The target is a DUF2218 domain-containing protein from Alphaproteobacteria.

Target sequence: MLKFSADVQTTSASKYLQQLCKHFAHKVTVDYTPEEARVQFPPGRCLMLADTETLRFHCQADNEKAMPVIKDIIERHLVKFAWREELTFQWVNEIPAEAEEILLSPAFMTAPESNDQKEGAGEQAH

Starting nanobody, numbered sequentially along the chain: QVQLQESGGGLVQAGGSLRLSCAASGTTDLIVYMGWYRQAPGKERELVAGITSTGTTEYADSVKGRFTISRDNAKNTVYLQMNSLKPEDTAVYYCAVILIINEDTFGYRDYWGQGTQVTVSS

Predicted starting complex, target first:
Amino acid sequence: MLKFSADVQTTSASKYLQQLCKHFAHKVTVDYTPEEARVQFPPGRCLMLADTETLRFHCQADNEKAMPVIKDIIERHLVKFAWREELTFQWVNEIPAEAEEILLSPAFMTAPESNDQKEGAGEQAH
Amino acid sequence: QVQLQESGGGLVQAGGSLRLSCAASGTTDLIVYMGWYRQAPGKERELVAGITSTGTTEYADSVKGRFTISRDNAKNTVYLQMNSLKPEDTAVYYCAVILIINEDTFGYRDYWGQGTQVTVSS
């Protein structure tokens, strides 16, 4: 199990997060809000976090071969959506403790009841 | 059938340079990753350098600043420019590629070359 992260500097972080999630939801299980997404790829997982200036990726790959696959899936699609700007990826082999707890949780892919509750209303998440 | 053709190995004196090439053929699938691995006698195979389809690179610490990986997506070819070679760089160098074979499921598969010998003498 490999863990890796990248912080991508952009003022369009939430826009890109949502574009990625809408695309990935056709292929894999995705739960997302404008600020947070949980994606279950076949060879691993990705937690995405968006604030006003940064789109963060926190990932787990099942094995060494899966890591470059997950990186490529993220990079290839994000570059396509971010056609107006040049984005930089600097992957590091560590994850912040708070993100790791979420990423490795048995409840990582909880079906969102909150589609009926709007954003910010996920009171059943614990 | 995916085929990998490695070239550019050989014997070189310490401080010299070599350029390895690996051309992938026999597929129309997207090659999402191309990399070079090496294995010296009695040692485990190790990553030397890798590059994604978008151009993101990675390097083993032992080769940073001396080796440069690049790829030509139109030719499905990866290159490893090896400068300032040391006897410790002596190994069989293997090209490896990873393809996405099913975009609907993100299915992937890796393929490996036969290896090319690099020998660095004093």
């Amino acid at each position: 199990m490999l863990k890796f992260s990248a912080d991508v500097q952009t003022t369009s972080a939430s826009k890109y997060l949502q574009q990625l999630c809408k695309h990935f939801a056709h292929k894999v299980t995705v739960d997302y809000t404008p600020e947070e997404a949980r994606v279950q790829f076949p060879p691993g997982r990705c937690l995405m976090l968006a604030d006003t200036e940064t789109l963060r990726f926190h990932c787990q790959a099942d094995n060494e071969k899966a890591m470059p696959v997950i990186k490529d899936i993220i990079e290839r699609h994000l570059v396509k959506f971010a056609w107006r700007e040049e984005l930089t990826f600097q992957w590091v082999n560590e994850i912040p403790a708070e993100a790791e707890e979420i990423l490795l949780s048995p409840a990582f892919m909880t079906a969102p009841e909150s589609n009926d509750q709007k954003e910010g209303a996920g009171e059943q998440a614990h | 059938q995916v085929q990998l053709q490695e070239s550019g190995g050989g014997l070189v004196q310490a401080g010299g340079s070599l350029r390895l090439s690996c051309a992938a053929s026999g597929t129309t699938d997207l090659i999402v990753y191309m990399g070079w691995y090496r294995q010296a006698p009695g040692k485990e195979r190790e990553l030397v350098a890798g590059i994604t389809s978008t151009g993101t690179t990675e390097y083993a610490d032992s080769v940073k600043g001396r080796f440069t990986i690049s790829r030509d997506n139109a030719k499905n070819t990866v290159y490893l420019q090896m400068n300032s070679l040391k006897p410790e760089d002596t190994a069989v160098y293997y090209c490896a590629v990873i393809l996405i074979i099913n975009e609907d499921t993100f299915g992937y598969r890796d393929y490996w070359g036969q290896g090319t010998q690099v020998t660095v003498s004093s």

All structures and all effects of mutations are inferred from computational predictions rather than measured.

## Step 1: Y33L and D110W

Under Y33L and D110W, the predicted affinity of the binder moves sharply downward. In the starting design, Y33 in CDR1 rests against target P68, and D110 in CDR3 forms a salt bridge with target K65. The mutations remove an aromatic ring at one site and replace a charge with a bulky ring at the other. The mutant cannot be placed reliably on the target, and either change could be responsible. The starting sequence remains the working design.

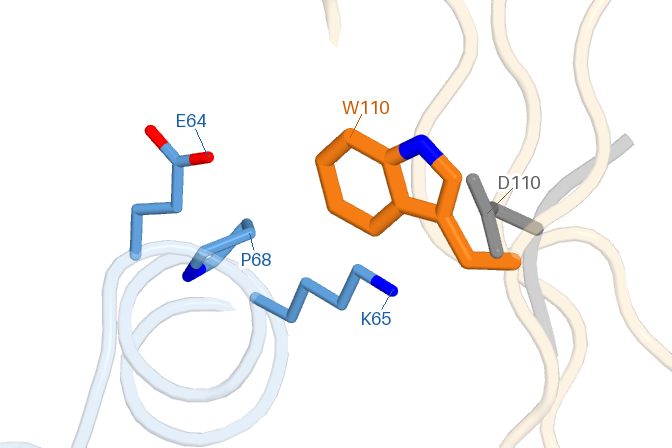
D110W is shown near target E64, K65 and P68, with the old side chain gray, the new one orange and target residues blue. Here and below, any dashes link polar atoms that lie close in one sampled model; the text goes by what most predictions agree on, which may be fewer bonds.

## Step 2: T56S

When T56S is modeled, the stability of the complex is essentially unaffected. Threonine and serine at this CDR2 position both hydrogen-bond to target E75. Serine keeps the hydroxyl and lacks only a methyl group, which appears to contribute little here. The mutation is not carried forward.

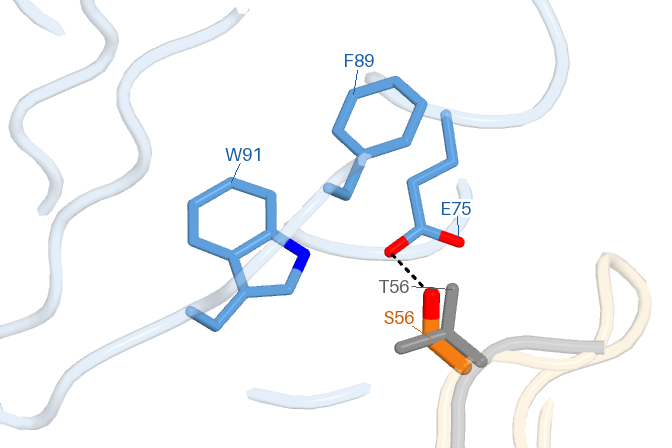
T56S is shown with target E75, F89 and W91.

## Step 3: T54Y and I98R

The combination of T54Y and I98R severely hurts predicted binding. T54 in CDR2 hydrogen-bonds to target E75 and lies against E75 and R76, while I98 in CDR3 grazes target K65, P68 and V69. No dependable binding geometry emerges for the mutant. Tyrosine may crowd the target helix, or arginine may be repelled by K65, but the two effects cannot be separated. Both mutations are dropped.

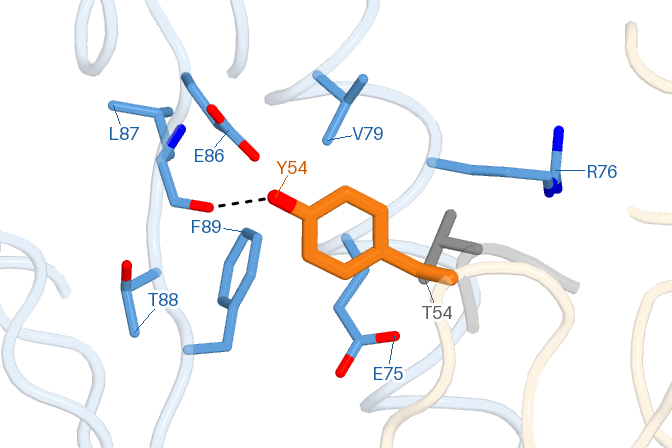
T54Y is shown with nearby target residues, including E75, R76, V79 and F89.

## Step 4: T54N

For T54N, the prediction is that binding is roughly flat. Asparagine gives up the hydrogen bond to target E75 and only brushes E75, V79 and F89. Meanwhile, binder Y108 in CDR3 trades its contact with target P43 for one with I73 and a hydrogen bond to D72. The threonine's bond may be dispensable, or these gains may offset its loss. The working design keeps T54.

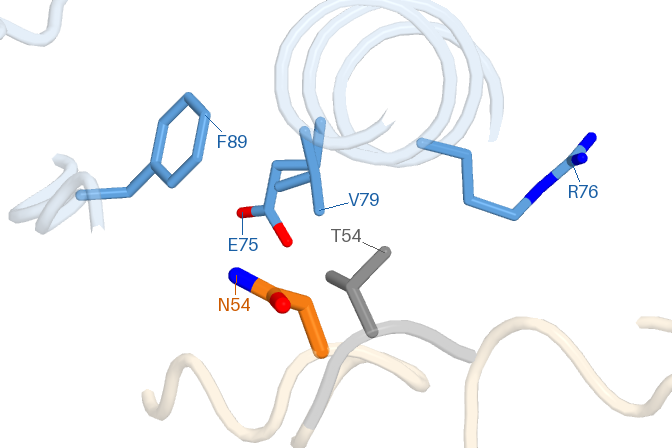
T54N is shown with target E75, R76, V79 and F89.

## Step 5: L30K and S53E

In the model, L30K and S53E leave the binder about as sticky toward the target as before. L30 in CDR1 lies against target R76, which lysine scarcely reaches. S53 in CDR2 hydrogen-bonds to target D72, whereas glutamate finds no lasting partner. Each new side chain has the same charge as the old one's partner, which may explain the retreat. New contacts from binder I98 to target V69, and from binder Y108 to target D72 and I73, may compensate. Neither mutation is kept.

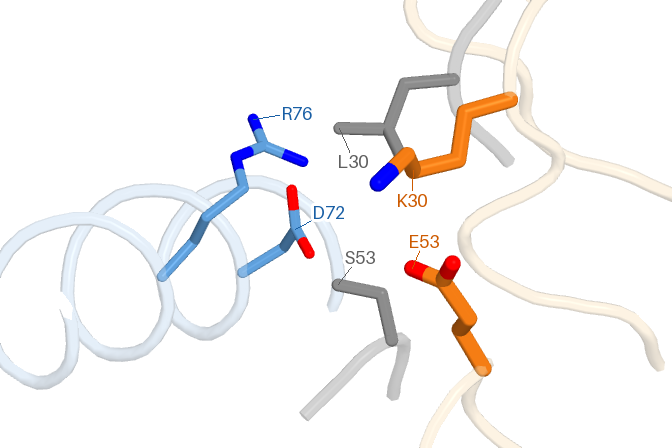
L30K and S53E are shown with target D72 and R76.

## Step 6: F106L

Under F106L, the computed affinity moves downward. F106 in CDR3 sits in a largely hydrophobic pocket formed by target F24, K27, V28, F41 and I73. Leucine retains F41 and I73 and adds P42, but no longer engages the other three. The smaller side chain probably fills the pocket less completely than the flat aromatic ring, and a new contact between binder V32 and target V69 does not make up the difference. F106 stays.

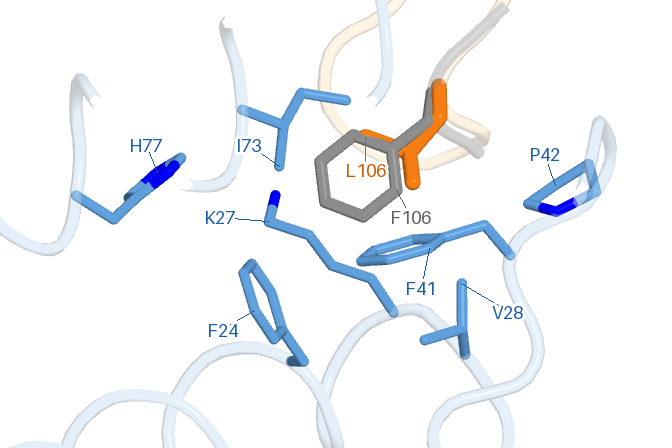
F106L is shown among target F24, K27, V28, F41, P42, I73 and H77.

## Step 7: I98V and I100D

When I98V and I100D are modeled together, the complex is destabilized. Both CDR3 isoleucines touch the target only lightly. After mutation, V98 settles against target V69 and D100 forms a salt bridge with target R76. These apparent gains do not explain the outcome, although the cost of stripping water from a new charge could play a part. The working design is unchanged.

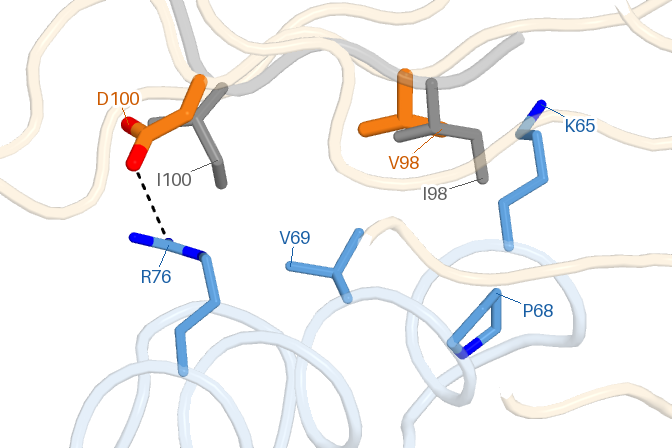
I98V and I100D are shown with target K65, P68, V69 and R76.

## Step 8: F106N

The F106N change greatly hurts predicted binding. It replaces the ring lodged among target F24, K27, V28, F41 and I73 with a small polar amide, and the model no longer finds a convincing complex. The order of phenylalanine, then leucine, then asparagine suggests that this pocket needs a sizable nonpolar group. The mutation is discarded.

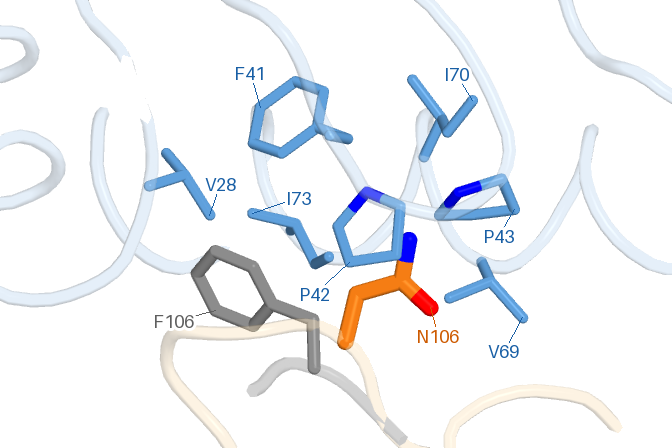
F106N is shown with target V28, F41, P42, P43, V69, I70 and I73.

## Step 9: L30H and Y33D

For L30H with Y33D, the prediction is that binding is up. Histidine preserves the leucine's contact with target R76 and also lies against target D72, to which it hydrogen-bonds. Its polar ring plausibly suits a site where acidic and basic residues adjoin. D33 loses the tyrosine's contact with target P68, which binder V32 now touches. The contacts point toward H30, but neither mutation is tested alone. Both enter the working design.

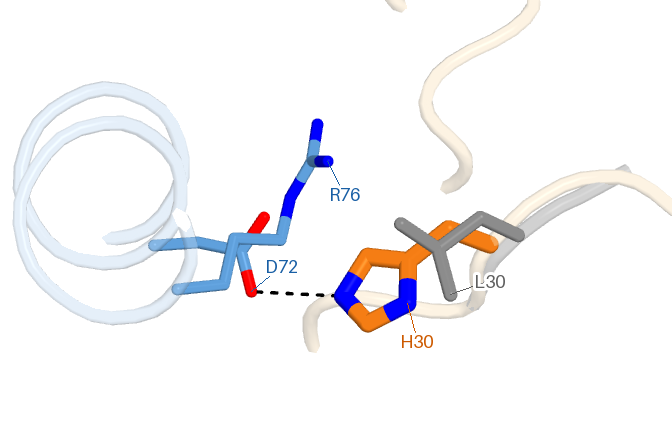
L30H is shown with target D72 and R76.

## Step 10: V32A

In the model, V32A renders the binder stickier toward the target. Valine at this CDR1 position contacts target P68 and D72, and alanine keeps only D72. In CDR2, however, S53 gains a backbone hydrogen bond to target D72, and T54 gains contact with target E75 and R76. The smaller side chain may let the neighboring loop seat more closely on the target helix. V32A is carried forward.

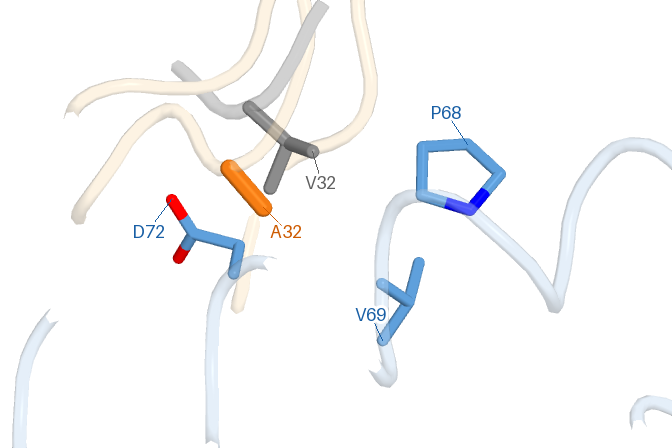
V32A is shown with target P68, V69 and D72.

## Step 11: H30D

Under H30D, the expected affinity falls steeply. In the working design, H30 hydrogen-bonds to both D72 and R76 of the target. Aspartate forms a salt bridge with R76 but loses the bond to D72, whose negative charge probably repels it. Elsewhere, binder E58 loses a salt bridge with target K71, and binder I98 loses its packing against target K65 and V69. Gains in CDR3, including a salt bridge from E103 to target K27, do not compensate. H30 is retained.

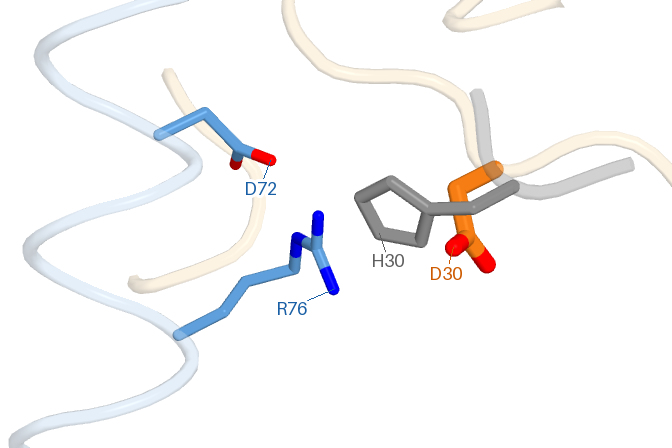
H30D is shown with target D72 and R76.

## Step 12: H30E and I98N

When H30E and I98N are modeled, the complex is strongly destabilized. Like aspartate, glutamate exchanges the histidine's hydrogen bonds to target D72 and R76 for a salt bridge with R76 alone. Polar N98 only skims target K65 and V69, against which isoleucine packs, and binder E103 loses its salt bridge with target R76. A poorer charge match and reduced nonpolar contact may both contribute. Neither mutation is adopted.

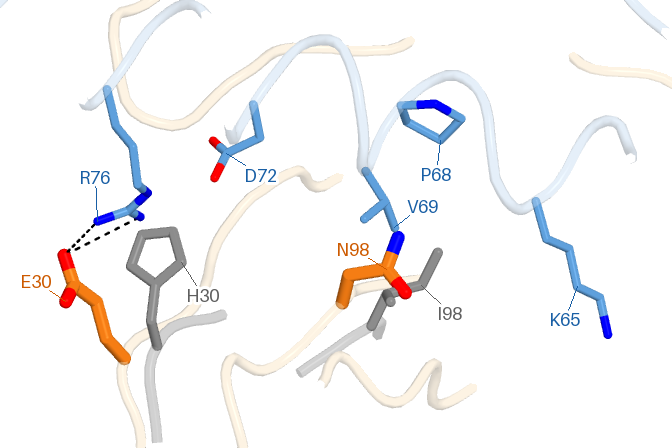
H30E and I98N are shown with target K65, P68, V69, D72 and R76.

## Step 13: T54N and T56S

The combination of T54N and T56S helps predicted binding. N54 stays against target E75 but lacks the threonine's hydrogen bond to it and its contact with target R76, while S56 preserves the bond from position 56 to E75. Binder E58 gains a hydrogen bond to target N93, and binder S53 loses its backbone bond to target D72.

These mixed changes do not clearly explain the gain. Each mutation alone is about neutral in the starting design, so the benefit may depend on their pairing or on the altered CDR1. Both join the working design.

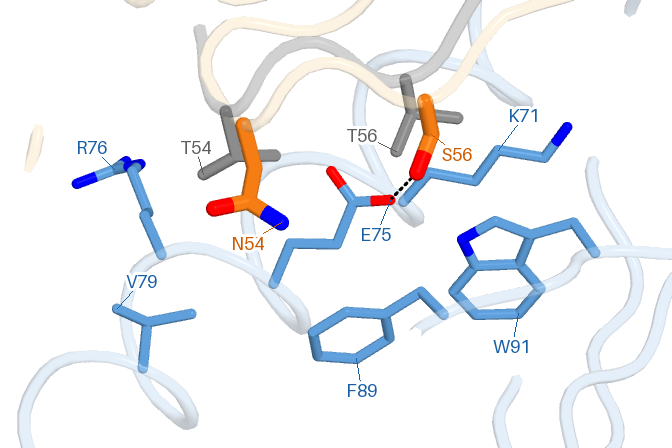
T54N and T56S are shown with target K71, E75, R76, V79, F89 and W91.

## Step 14: S56Q

For S56Q, the prediction is that binding is down by a wide margin. The longer glutamine hydrogen-bonds to the backbone of target W91 instead of to E75. Binder T52 also loses its bond to E75, and binder E58 loses its links to target K71 and N93. A short hydroxyl side chain, whether serine or threonine, seems to fit this polar network better. Added packing by binder A32 and I100 does not offset the disruption, and S56 stays.

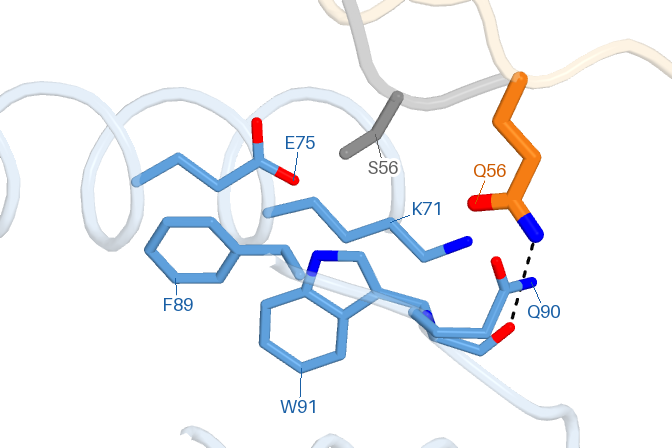
S56Q is shown with target K71, E75, F89, Q90 and W91.

## Step 15: H30E and D104Q

In the model, H30E and D104Q render the binder less sticky toward the target. E30 remains against target D72 and R76 and forms a salt bridge with R76, but it puts a negative charge close to D72, where histidine offers a hydrogen bond. Position 104 in CDR3 has only marginal contact with target K27 before and after. Repulsion at position 30 would agree with the H30D result, although an effect of D104Q is not excluded. The pair is dropped.

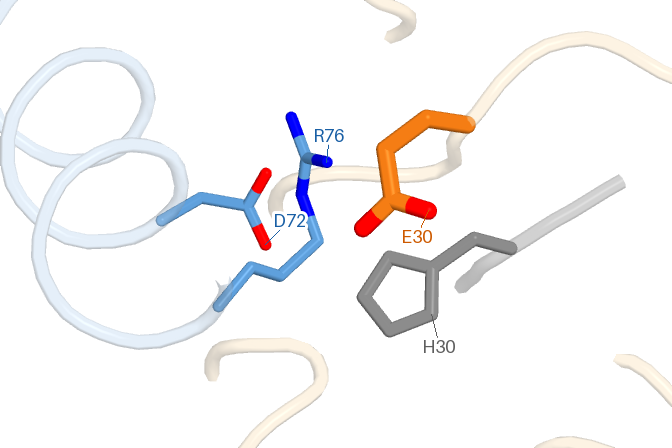
H30E is shown with target D72 and R76.

## Step 16: H30P and F106W

Under H30P and F106W, the predicted affinity moves downward. Proline cannot donate a hydrogen bond and keeps no consistent contact with target D72 or R76. Tryptophan reaches the same target residues as phenylalanine: F24, K27, V28, F41, I73 and H77. Binder I98 also loses its packing against target V69. Loss of the histidine is the more visible cause, but the effect of tryptophan alone remains unknown. Neither mutation is kept.

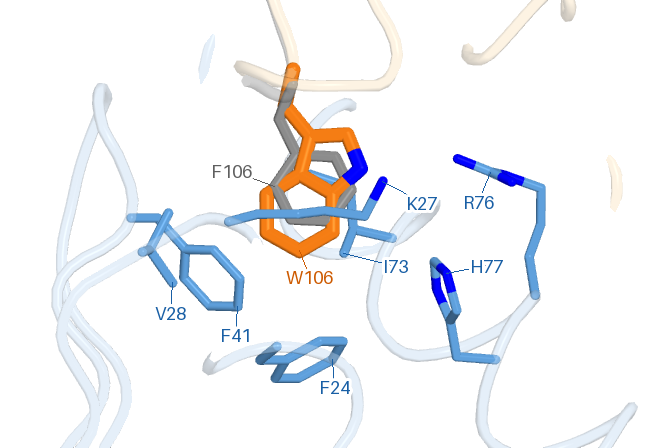
F106W is shown among target F24, K27, V28, F41, I73, R76 and H77.

## Step 17: E58S and I100K

When E58S and I100K are modeled, the complex is greatly destabilized. Serine removes the CDR2 carboxylate that pairs with target K71 and hydrogen-bonds to target N93. Lysine replaces an isoleucine in light contact with target V69, D72 and R76, and may be repelled by the arginine. The mutant's placement is too uncertain to show which change matters more. The working design keeps E58 and I100.

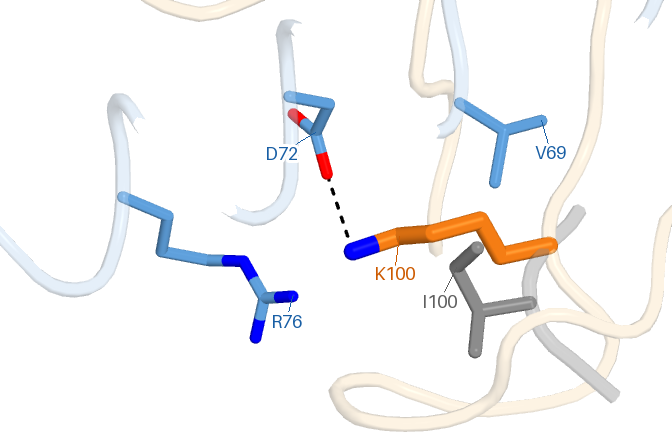
I100K is shown with target V69, D72 and R76.

## Step 18: I100N and E103Y

The combination of I100N and E103Y hurts computed binding. E103 in CDR3 makes a backbone hydrogen bond to target K27 and a salt bridge with target R76, whereas tyrosine merely brushes R76 and K80. N100 keeps only a faint contact with R76. The hydrogen bonds from binder H30 to target R76 and from binder S53 to target D72 also disappear. These losses appear to outweigh new links from binder D104 to target K27 and from binder Y108 to target D72. Both mutations are discarded.

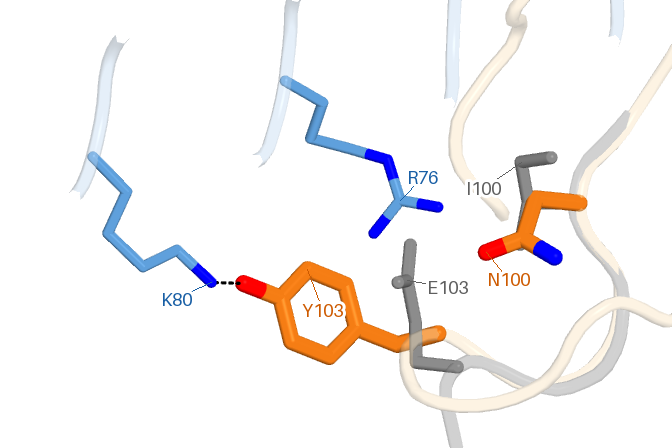
I100N and E103Y are shown with target R76 and K80, with the old binder overlaid on the new pose.

## Final design

The best design is the working design from step 13, which carries L30H, V32A, Y33D, T54N and T56S. It is predicted to bind far better than the starting nanobody, and its interface is modeled with confidence.

Final sequence: QVQLQESGGGLVQAGGSLRLSCAASGTTDHIADMGWYRQAPGKERELVAGITSNGSTEYADSVKGRFTISRDNAKNTVYLQMNSLKPEDTAVYYCAVILIINEDTFGYRDYWGQGTQVTVSS

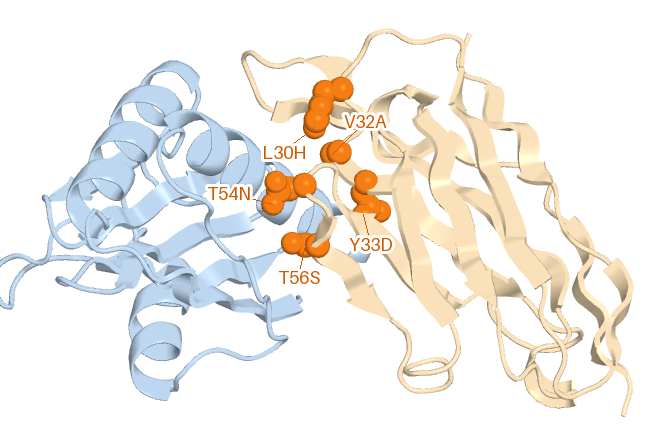
The whole final complex is shown with the target pale blue, the binder pale orange and the side chains that differ from the start as orange spheres.

## What the predictions favor

In CDR3, the predictions favor phenylalanine at 106, filling the pocket lined by target F24, K27, V28, F41, I73 and H77. Binder I98 and Y108 extend the nonpolar contact over target V69, while binder E103 and D110 pair with target R76 and K65, respectively. Support for these four is less direct, since Y108 is never mutated and the others change only alongside a second mutation.

In CDR1, the preferred residues are histidine at 30, which hydrogen-bonds to both D72 and R76 of the target, and a small alanine at 32. In CDR2, compact polar side chains suit the acidic residues of the target helix: T52 and S56 bond to target E75, N54 rests against it, and S53 bonds to target D72. An acidic residue at binder position 58 adds links to target K71 and N93.

The predictions disfavor a smaller or polar residue at binder position 106, an acidic residue at 30 and the longer glutamine at 56. Designs with a positive charge at 98 or 100 also fare poorly, though each carries another mutation. A new salt bridge to target R76 is not enough to raise predicted affinity, and the favored designs engage that arginine while also satisfying the adjacent D72.